Designing a nanobody against a Tox-ART-HYD1 domain-containing protein

The starting design is a 114-residue nanobody that sits against the strands of a Tox-ART-HYD1 domain-containing protein from Macrostomum lignano. All structures and outcomes here are computed predictions, untested by experiment.

Target, possibly one domain of the protein: MMSDAGERMLAAQEASQRPDFNGRVYSHASVYAYRSDGSGEPQVYQAVSESRAGPGGVRETRKALKDSRSREERIAVGHHIGGRGHTVERRRNTGTGQQQEDHHYDGIDESEGQQFDREWDRRAARIAFKGGARRRRRPPRRSLSAPSGHHGRQALKVTRLCGIC

Starting binder: QVQLVESGGGLVQVGGSLRLSCVVSGSSFDPYGIGWYRQAPGKRREMVADIWFFDFPNYAGSVKGRFTISRDNAKKTSYLQMNNVKPEDTGVYYCRLDTFRSYWGQGTQVTVSS

In silico complex, binder last:
Amino acid sequence: MMSDAGERMLAAQEASQRPDFNGRVYSHASVYAYRSDGSGEPQVYQAVSESRAGPGGVRETRKALKDSRSREERIAVGHHIGGRGHTVERRRNTGTGQQQEDHHYDGIDESEGQQFDREWDRRAARIAFKGGARRRRRPPRRSLSAPSGHHGRQALKVTRLCGIC
Amino acid sequence: QVQLVESGGGLVQVGGSLRLSCVVSGSSFDPYGIGWYRQAPGKRREMVADIWFFDFPNYAGSVKGRFTISRDNAKKTSYLQMNNVKPEDTGVYYCRLDTFRSYWGQGTQVTVSS
Repeated sequence: MMSDAGERMLAAQEASQRPDFNGRVYSHASVYAYRSDGSGEPQVYQAVSESRAGPGGVRETRKALKDSRSREERIAVGHHIGGRGHTVERRRNTGTGQQQEDHHYDGIDESEGQQFDREWDRRAARIAFKGGARRRRRPPRRSLSAPSGHHGRQALKVTRLCGIC
Repeated sequence: QVQLVESGGGLVQVGGSLRLSCVVSGSSFDPYGIGWYRQAPGKRREMVADIWFFDFPNYAGSVKGRFTISRDNAKKTSYLQMNNVKPEDTGVYYCRLDTFRSYWGQGTQVTVSS
């Protein structure tokens, strides 16, 4: 029997995006990849994706990426109600210090963004999305760093968690 | 609603040390970016140090090796440890928090005297 838990997690995530959703979901996924080619500068790739969903299809997503090869770091926070969304992505090149902020809209246009943000804040507050319950079971952020002094090795670690509230 | 309050600024002698604190209220402190910027009179505000999501600190070249940024999630506080300070470190130091929105503190003055 293949993973039944994986099927249940995907079903919960899909249900949480529906406008008639009446529960809560928390999900977390992370990837860490390390590779050394013997030059003393290892290639490190890290990615995290988190999602929190509550009643009425109210969701918050958080994504982060760090890629040492491209020297790029990204973070993104998304607010969603059903199929409507506003995501703010921040990018940085750690070699040059260049930074950029981008806004992405789903199911709305830019002129609707401010009104959508107020609606999201109101809905999130009503269901105690951000301020009512303490986060109890978020996995600790691991100190994910390349092994010191190692060359010619690759490491991949994937951690997935999902909770329905 | 979100507030950032810097403290710990003041007068410090060249070569000395000072620790700045930034306390965040009204938001989760597990943000995707917390950092310190500074502004000297007549100059642009410049990044000094930050930590994005992965707890990998980034520093301006002028402070690398002398300053250390850290955070304490339980206290919702970021710290900037300033060691071996130089006259060019003089300025107003601001804390910045990046979540869905970006927030700035009101700043704390650091003055390096000889």

Numbering is sequential along each chain and follows no antibody scheme. The binder's CDR1 loop lies by target Arg62, CDR2 spreads its aromatic rings over the strands, and CDR3 runs past target Arg90 to helical Asp117 and Asp121. Each round alters the best design so far, called the incumbent.

The first round makes Pro31→Leu in CDR1, where the proline has no steady contact. The substitution is predicted to render the binder more potent, and this becomes the incumbent. Leu31 packs against target Glu50 and Arg62, although binder Asp30 loses its backbone hydrogen bond to Arg62. The longer side chain probably reaches surface that proline cannot.

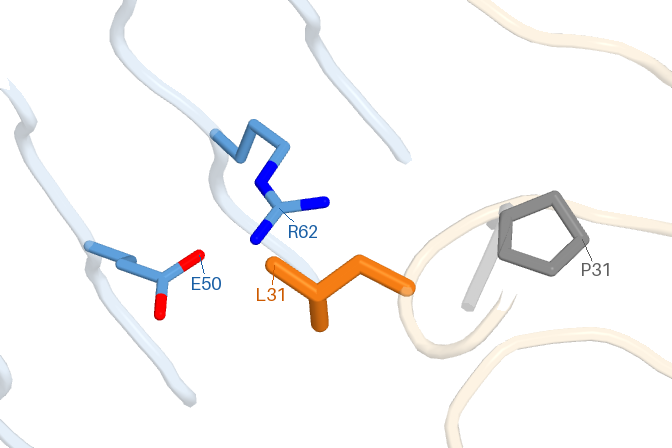
Pro31→Leu near target Glu50 and Arg62, with the old side chain gray, the new one orange and target residues blue. Dashes in these pictures mark polar contacts in a single prediction; the text goes by what most predictions agree on, which may be fewer bonds.

Next come Ser28→Glu in CDR1 and Phe56→Asp in CDR2. The serine grazes target Arg62, and the phenylalanine rests on target Lys66 and Thr94. Predicted binding remains comparable, so the incumbent stays. Glu28 forms salt bridges with target Arg52, Arg62 and Arg137, while Asp56 pairs with Lys66 but sits near target Glu73. Repulsion there, and the cost of stripping water from charges, may cancel the gains.

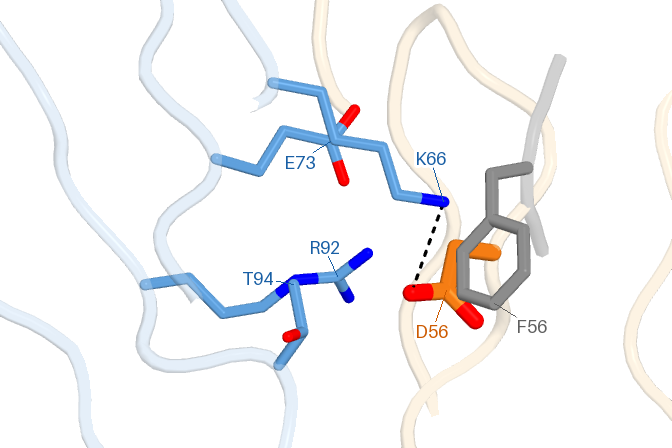
Phe56→Asp with target Lys66, Glu73, Arg92 and Thr94.

Round three combines Trp52→Phe, Phe54→Asp and Arg101→Asp. In CDR2, Trp52 covers target residues 73 to 75 and 90 to 92, and Phe54 covers 46 to 48 and 64 to 66. In CDR3, Arg101 pairs with target Asp121. This form is predicted to grip far less tightly and is dropped. The model cannot place it reliably. A smaller ring, an acid on a largely nonpolar patch and a reversed charge could each be responsible.

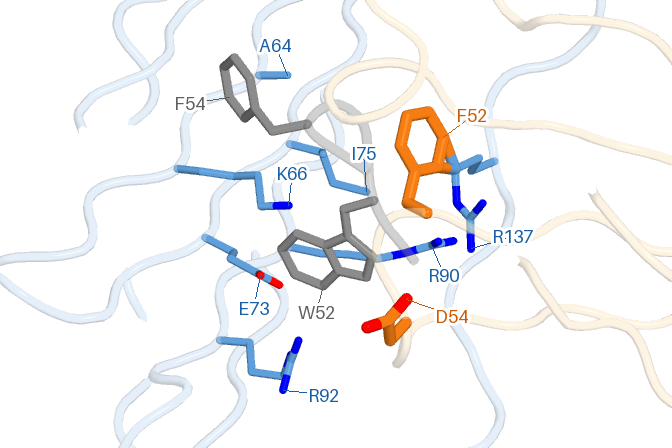
Trp52→Phe and Phe54→Asp with target Ala64, Lys66, Glu73, Ile75, Arg90 and Arg92.

Phe29→Gln in CDR1 is then paired with Thr99→Asp in CDR3. Phe29 has no lasting contact, and Thr99 makes a backbone hydrogen bond to target Arg90. In the model, the pair appears to boost binding and is carried forward. Gln29 hydrogen-bonds to target Arg62, and Asp99 forms a salt bridge with it while keeping the backbone bond. Engaging Arg62 from both loops plausibly outweighs Asp99's proximity to target Glu60 and the loss of Leu31's packing.

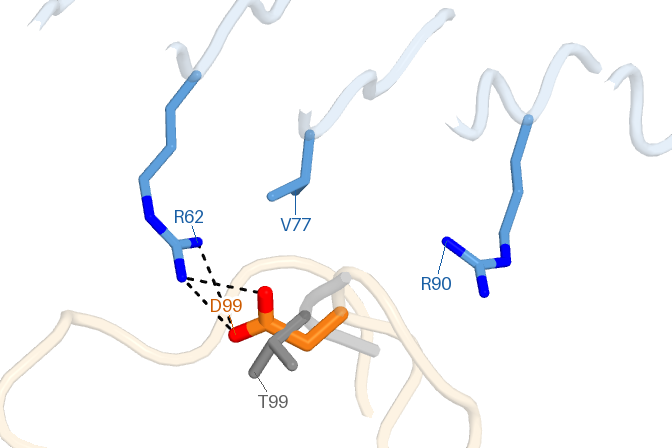
Thr99→Asp with target Arg62, Val77 and Arg90.

The fifth round makes Asp50→Gln, Asp99→Ile and Phe100→Val. Asp50 in CDR2 pairs with target Arg92, Asp99 pairs with target Arg62, and Phe100 in CDR3 lies on target Val77, His79, His86, Val88 and Asp117. This variant is expected to bind far worse and is discarded. No dependable binding geometry emerges. Removing salt bridges while shortening a well-packed side chain may be too much, though the blame cannot be divided.

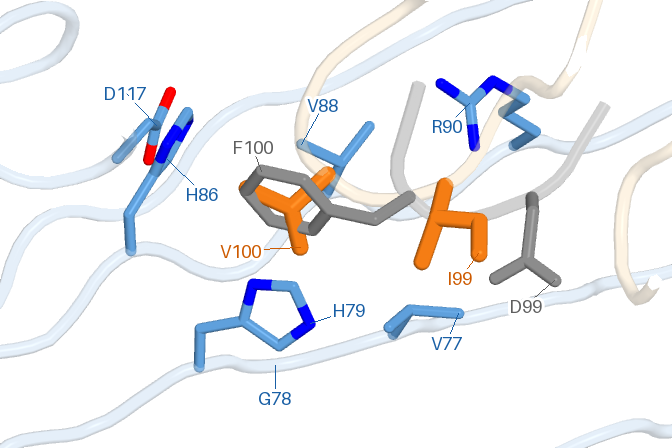
Phe100→Val and Asp99→Ile with target Val77, His79, His86, Val88, Arg90 and Asp117.

Ser28→Tyr and Phe54→Thr follow. Ser28 now hydrogen-bonds to the backbone of target Lys130, and Phe54 still spans its patch around target Val48 and Ala64. Grafting both onto the incumbent loosens its predicted grip, so neither is kept. The binder shifts, with Tyr28 reaching target Glu60 and Lys130. Thr54 retains only target Gln46 and Ala64, suggesting that threonine is too small here, although the tyrosine may contribute.

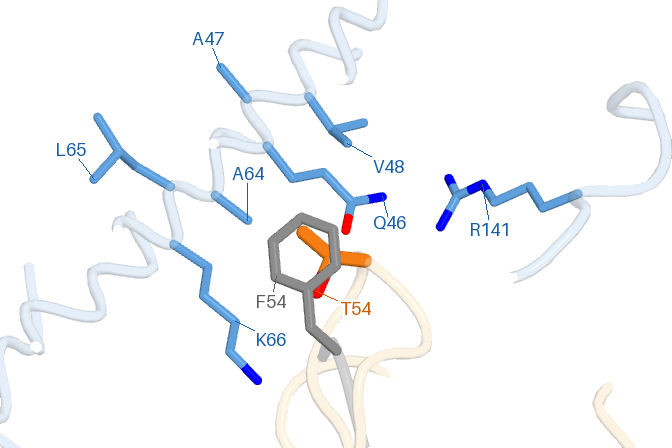
Phe54→Thr with target Gln46, Ala47, Val48, Ala64, Leu65 and Lys66.

Round seven makes Pro57→Thr, at a CDR2 position with no steady contact. The substitution renders the binder less potent in the prediction and is set aside. Thr57 also stays clear of the target, but the binder moves, with Trp52 losing target Arg91 and Phe54 losing target Ala47. Proline restricts the backbone and may help shape this version of the loop.

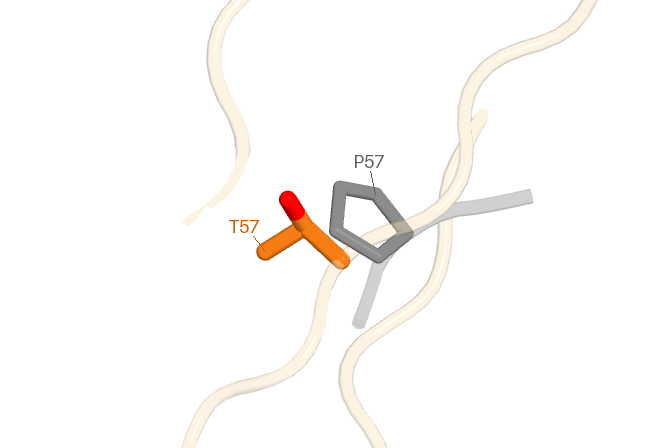
Pro57→Thr, with no target residue close enough to draw.

Ile34→Val in CDR1 comes with Asp99→Thr. Ile34 makes no persistent contact, while Asp99 holds target Arg62 and Arg90. Computed binding deteriorates, and the incumbent stands. Thr99 keeps the backbone bond to Arg90, but the salt bridge disappears, binder Gln29 releases Arg62 and the binder shifts. This supports an acid at 99, though Val34 could be acting indirectly.

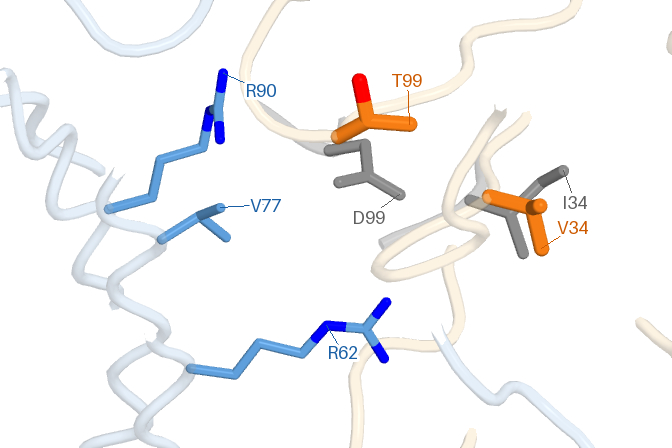
Asp99→Thr and Ile34→Val with target Arg62, Val77 and Arg90.

The ninth round tests Asp50→Arg, replacing the binder's salt-bridge partner for target Arg92. This form is modelled to grip less tightly and is not kept. Arg50 hydrogen-bonds to target Gln99, and binder Asn58 picks up Arg92, but positive charges now sit together. Trading attraction for repulsion is the likely cost.

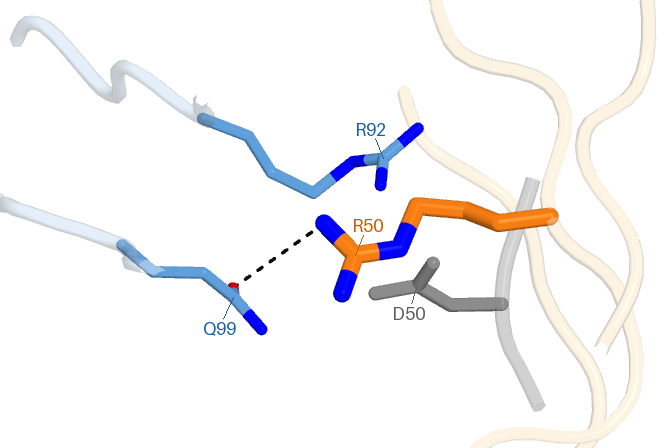
Asp50→Arg with target Arg92 and Gln99.

Asp30→Ala changes a CDR1 residue that no longer touches the target consistently. By the prediction it appears neutral, and Asp30 stays. The alanine only brushes target Arg62, so this side chain seems to matter little.

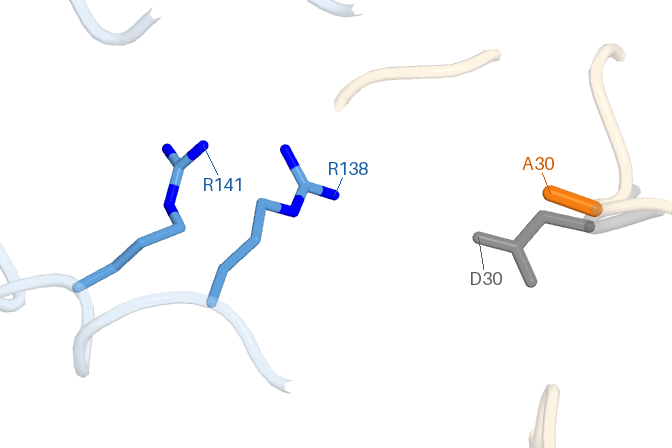
Asp30→Ala with target Arg138 and Arg141.

Round eleven joins Gly33→Ile, Phe56→Ser and Pro57→Thr. Gly33 in CDR1 scarcely reaches target Ile75. Phe56 rests on target Lys66 and Thr94, with a backbone bond to target Arg92, and Pro57 has no steady contact. The variant is predicted to bind better and becomes the incumbent. Ile33 packs on target Ile75 and Arg90, Ser56 adds hydrogen bonds to Arg92 and target Glu73, and binder Leu31 settles against target Arg62 and Lys63.

Isoleucine probably fills space that glycine leaves empty, while serine suits a spot bordered by both charges. Neither is tested alone. Thr57 barely meets Arg92 and was unfavorable by itself, so it may be a passenger or depend on its new neighbor.

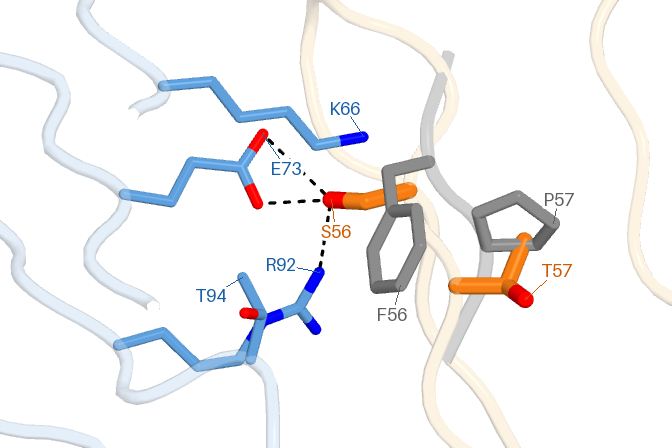
Phe56→Ser and Pro57→Thr with target Lys66, Glu73, Arg92 and Thr94.

Ser28→Asn and Asp55→Tyr come next. Ser28 now only skims target Lys130, and Asp55 in CDR2 has no stable contact. Adding them to the incumbent weakens its computed grip, and both are dropped. Asn28 hydrogen-bonds to target Arg52, while Tyr55 hardly touches target Lys66 and Glu73. The binder shifts and Leu31 leaves target Arg62 and Lys63, which may explain the decline.

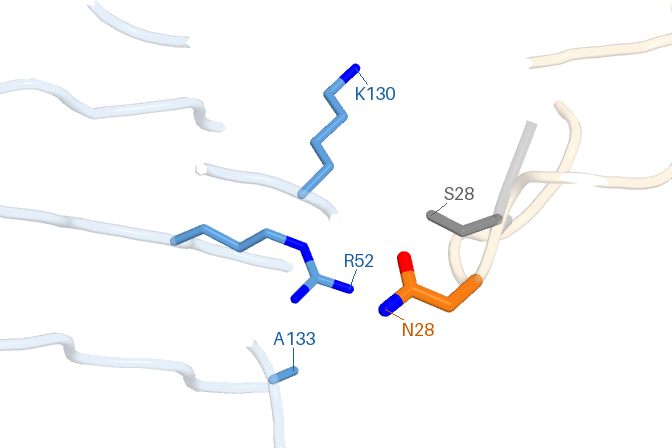
Ser28→Asn with target Arg52, Lys130 and Ala133.

Phe54→Tyr adds a hydroxyl to the ring covering target residues 46 to 48 and 64 to 66. It is predicted to render the binder neither more nor less potent, so phenylalanine stays. Tyr54 keeps most of the packing and hydrogen-bonds to the backbone of target Ala47 and Val48. Alongside the threonine and aspartate variants, this suggests that the ring is what counts.

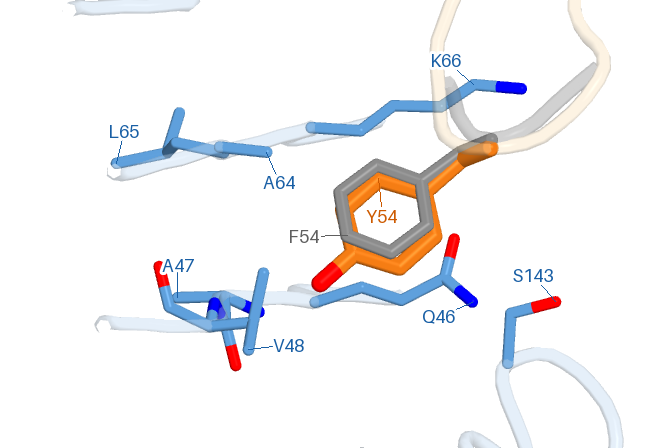
Phe54→Tyr with target Gln46, Ala47, Val48, Ala64, Leu65, Lys66 and Ser143.

Round fourteen makes Asn58→Thr in CDR2 and Ser102→Asp in CDR3. Asn58 lightly touches target Arg92 and Gly97, and Ser102 grazes target Arg90. Modelled binding deteriorates, leaving the incumbent in place. Thr58 hydrogen-bonds to Arg92, but Asp102 finds no partner. The binder moves and its CDR1 contacts rearrange, with no clear cause in either new side chain.

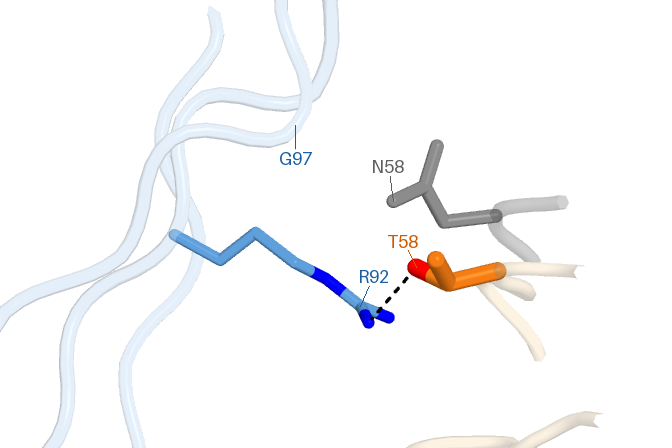
Asn58→Thr with target Arg92 and Gly97.

Phe100→Gln replaces the ring lying on target Val77, His79, His86, Val88 and Asp117. This form is expected to grip about as tightly, and Phe100 is retained. Gln100 packs on target residues 77 to 79 and hydrogen-bonds to His86, side chain and backbone alike. Polar bonds apparently make up for lost packing, an option that valine's short, nonpolar side chain lacks.

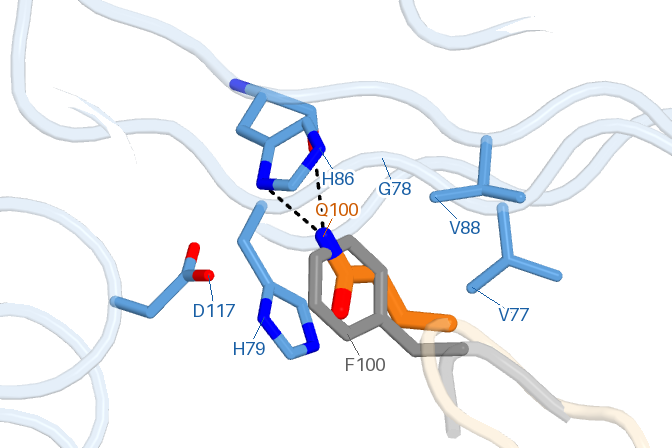
Phe100→Gln with target Val77, Gly78, His79, His86, Val88 and Asp117.

Round sixteen alters CDR2 with Trp52→Arg, Phe53→Leu and Asn58→Leu. Trp52 spans the strands bearing target Ile75 and Arg92, Phe53 sits on target Val48 and Ala64, and Asn58 is at the fringe. The combination appears to compromise predicted binding and is discarded. The binder's new Arg52 pairs with target Glu73 but lies close to Arg92. Leu53 moves toward Ile75, Leu58 touches Arg92, and the whole binder shifts. Losing tryptophan's broad surface is a plausible cause, though it is not isolated.

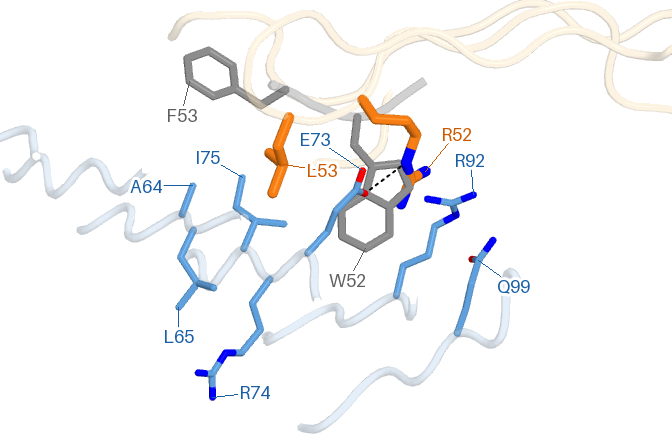
Phe53→Leu and Trp52→Arg with target Ala64, Glu73, Arg74, Ile75 and Arg92.

Asn58→Glu puts an acid where asparagine just reaches target Arg92 and Gly97. The variant is predicted to bind about the same and is not adopted. Glu58 packs against Arg92 without forming a salt bridge, perhaps because binder Asp50 already serves that arginine.

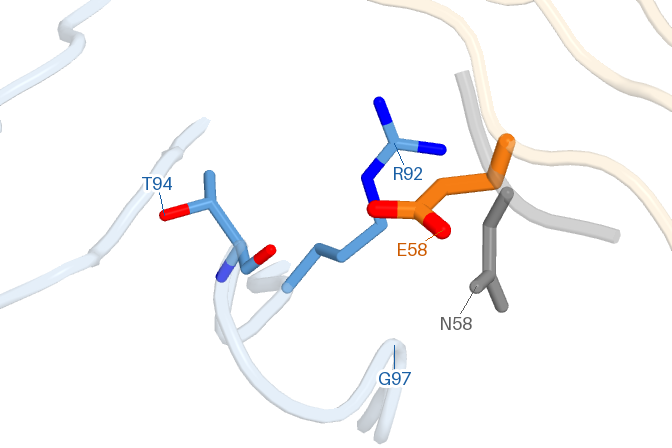
Asn58→Glu with target Arg92, Thr94 and Gly97.

Phe53→Tyr is tried with Thr57→Ser. Phe53 rests on target Val48 and Ala64, while Thr57 skims target Arg92. Grafting these onto the incumbent leaves its predicted grip essentially unchanged, so it stays. Both new residues keep their predecessors' contacts, as fits such conservative substitutions. In CDR1, Tyr32 gains contact with target Arg62 as Gln29 and Leu31 lose theirs.

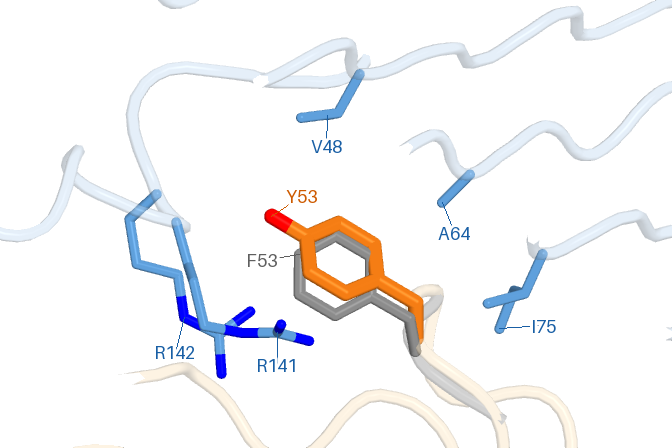
Phe53→Tyr with target Val48, Ala64, Ile75, Arg141 and Arg142.

The best design overall is the incumbent from round eleven, carrying Phe29→Gln, Pro31→Leu, Gly33→Ile, Phe56→Ser, Pro57→Thr and Thr99→Asp. It is predicted to bind far better than the start, with a confidently modelled interface.

Final binder: QVQLVESGGGLVQVGGSLRLSCVVSGSSQDLYIIGWYRQAPGKRREMVADIWFFDSTNYAGSVKGRFTISRDNAKKTSYLQMNNVKPEDTGVYYCRLDDFRSYWGQGTQVTVSS

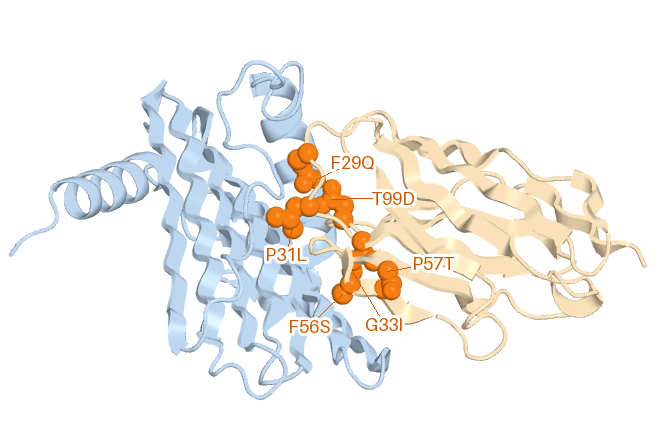
The final complex, with the target pale blue, the binder pale orange and side chains that differ from the start as orange spheres.

Against this target, the predictions favor broad packing across the strands, bordered by well-placed polar groups. The binder's core is tryptophan at 52, between target Ile75 and Arg92, and phenylalanine or tyrosine at 53 and 54, around target Val48 and Ala64. Leucine at 31 and isoleucine at 33 extend that surface. Position 100 accepts phenylalanine or glutamine beside target His79 and His86.

Around the core, the favored binder offers Asp50 and Ser56 to target Arg92, Gln29 and Asp99 to target Arg62, Asp98 to target Arg90, and Arg101 to target Asp121. Only Leu31 and Asp50 gain support from single substitutions that change the outcome, so the other preferences are less certain. The predictions argue against positive charge beside Arg92, smaller residues at 52 or 54, and stripping the acids from 50 and 99. Extra acids at binder positions 28, 56, 58 and 102 bring no predicted gain in the variants tried, and even a residue without contacts, such as 57, can unsettle the fit when changed.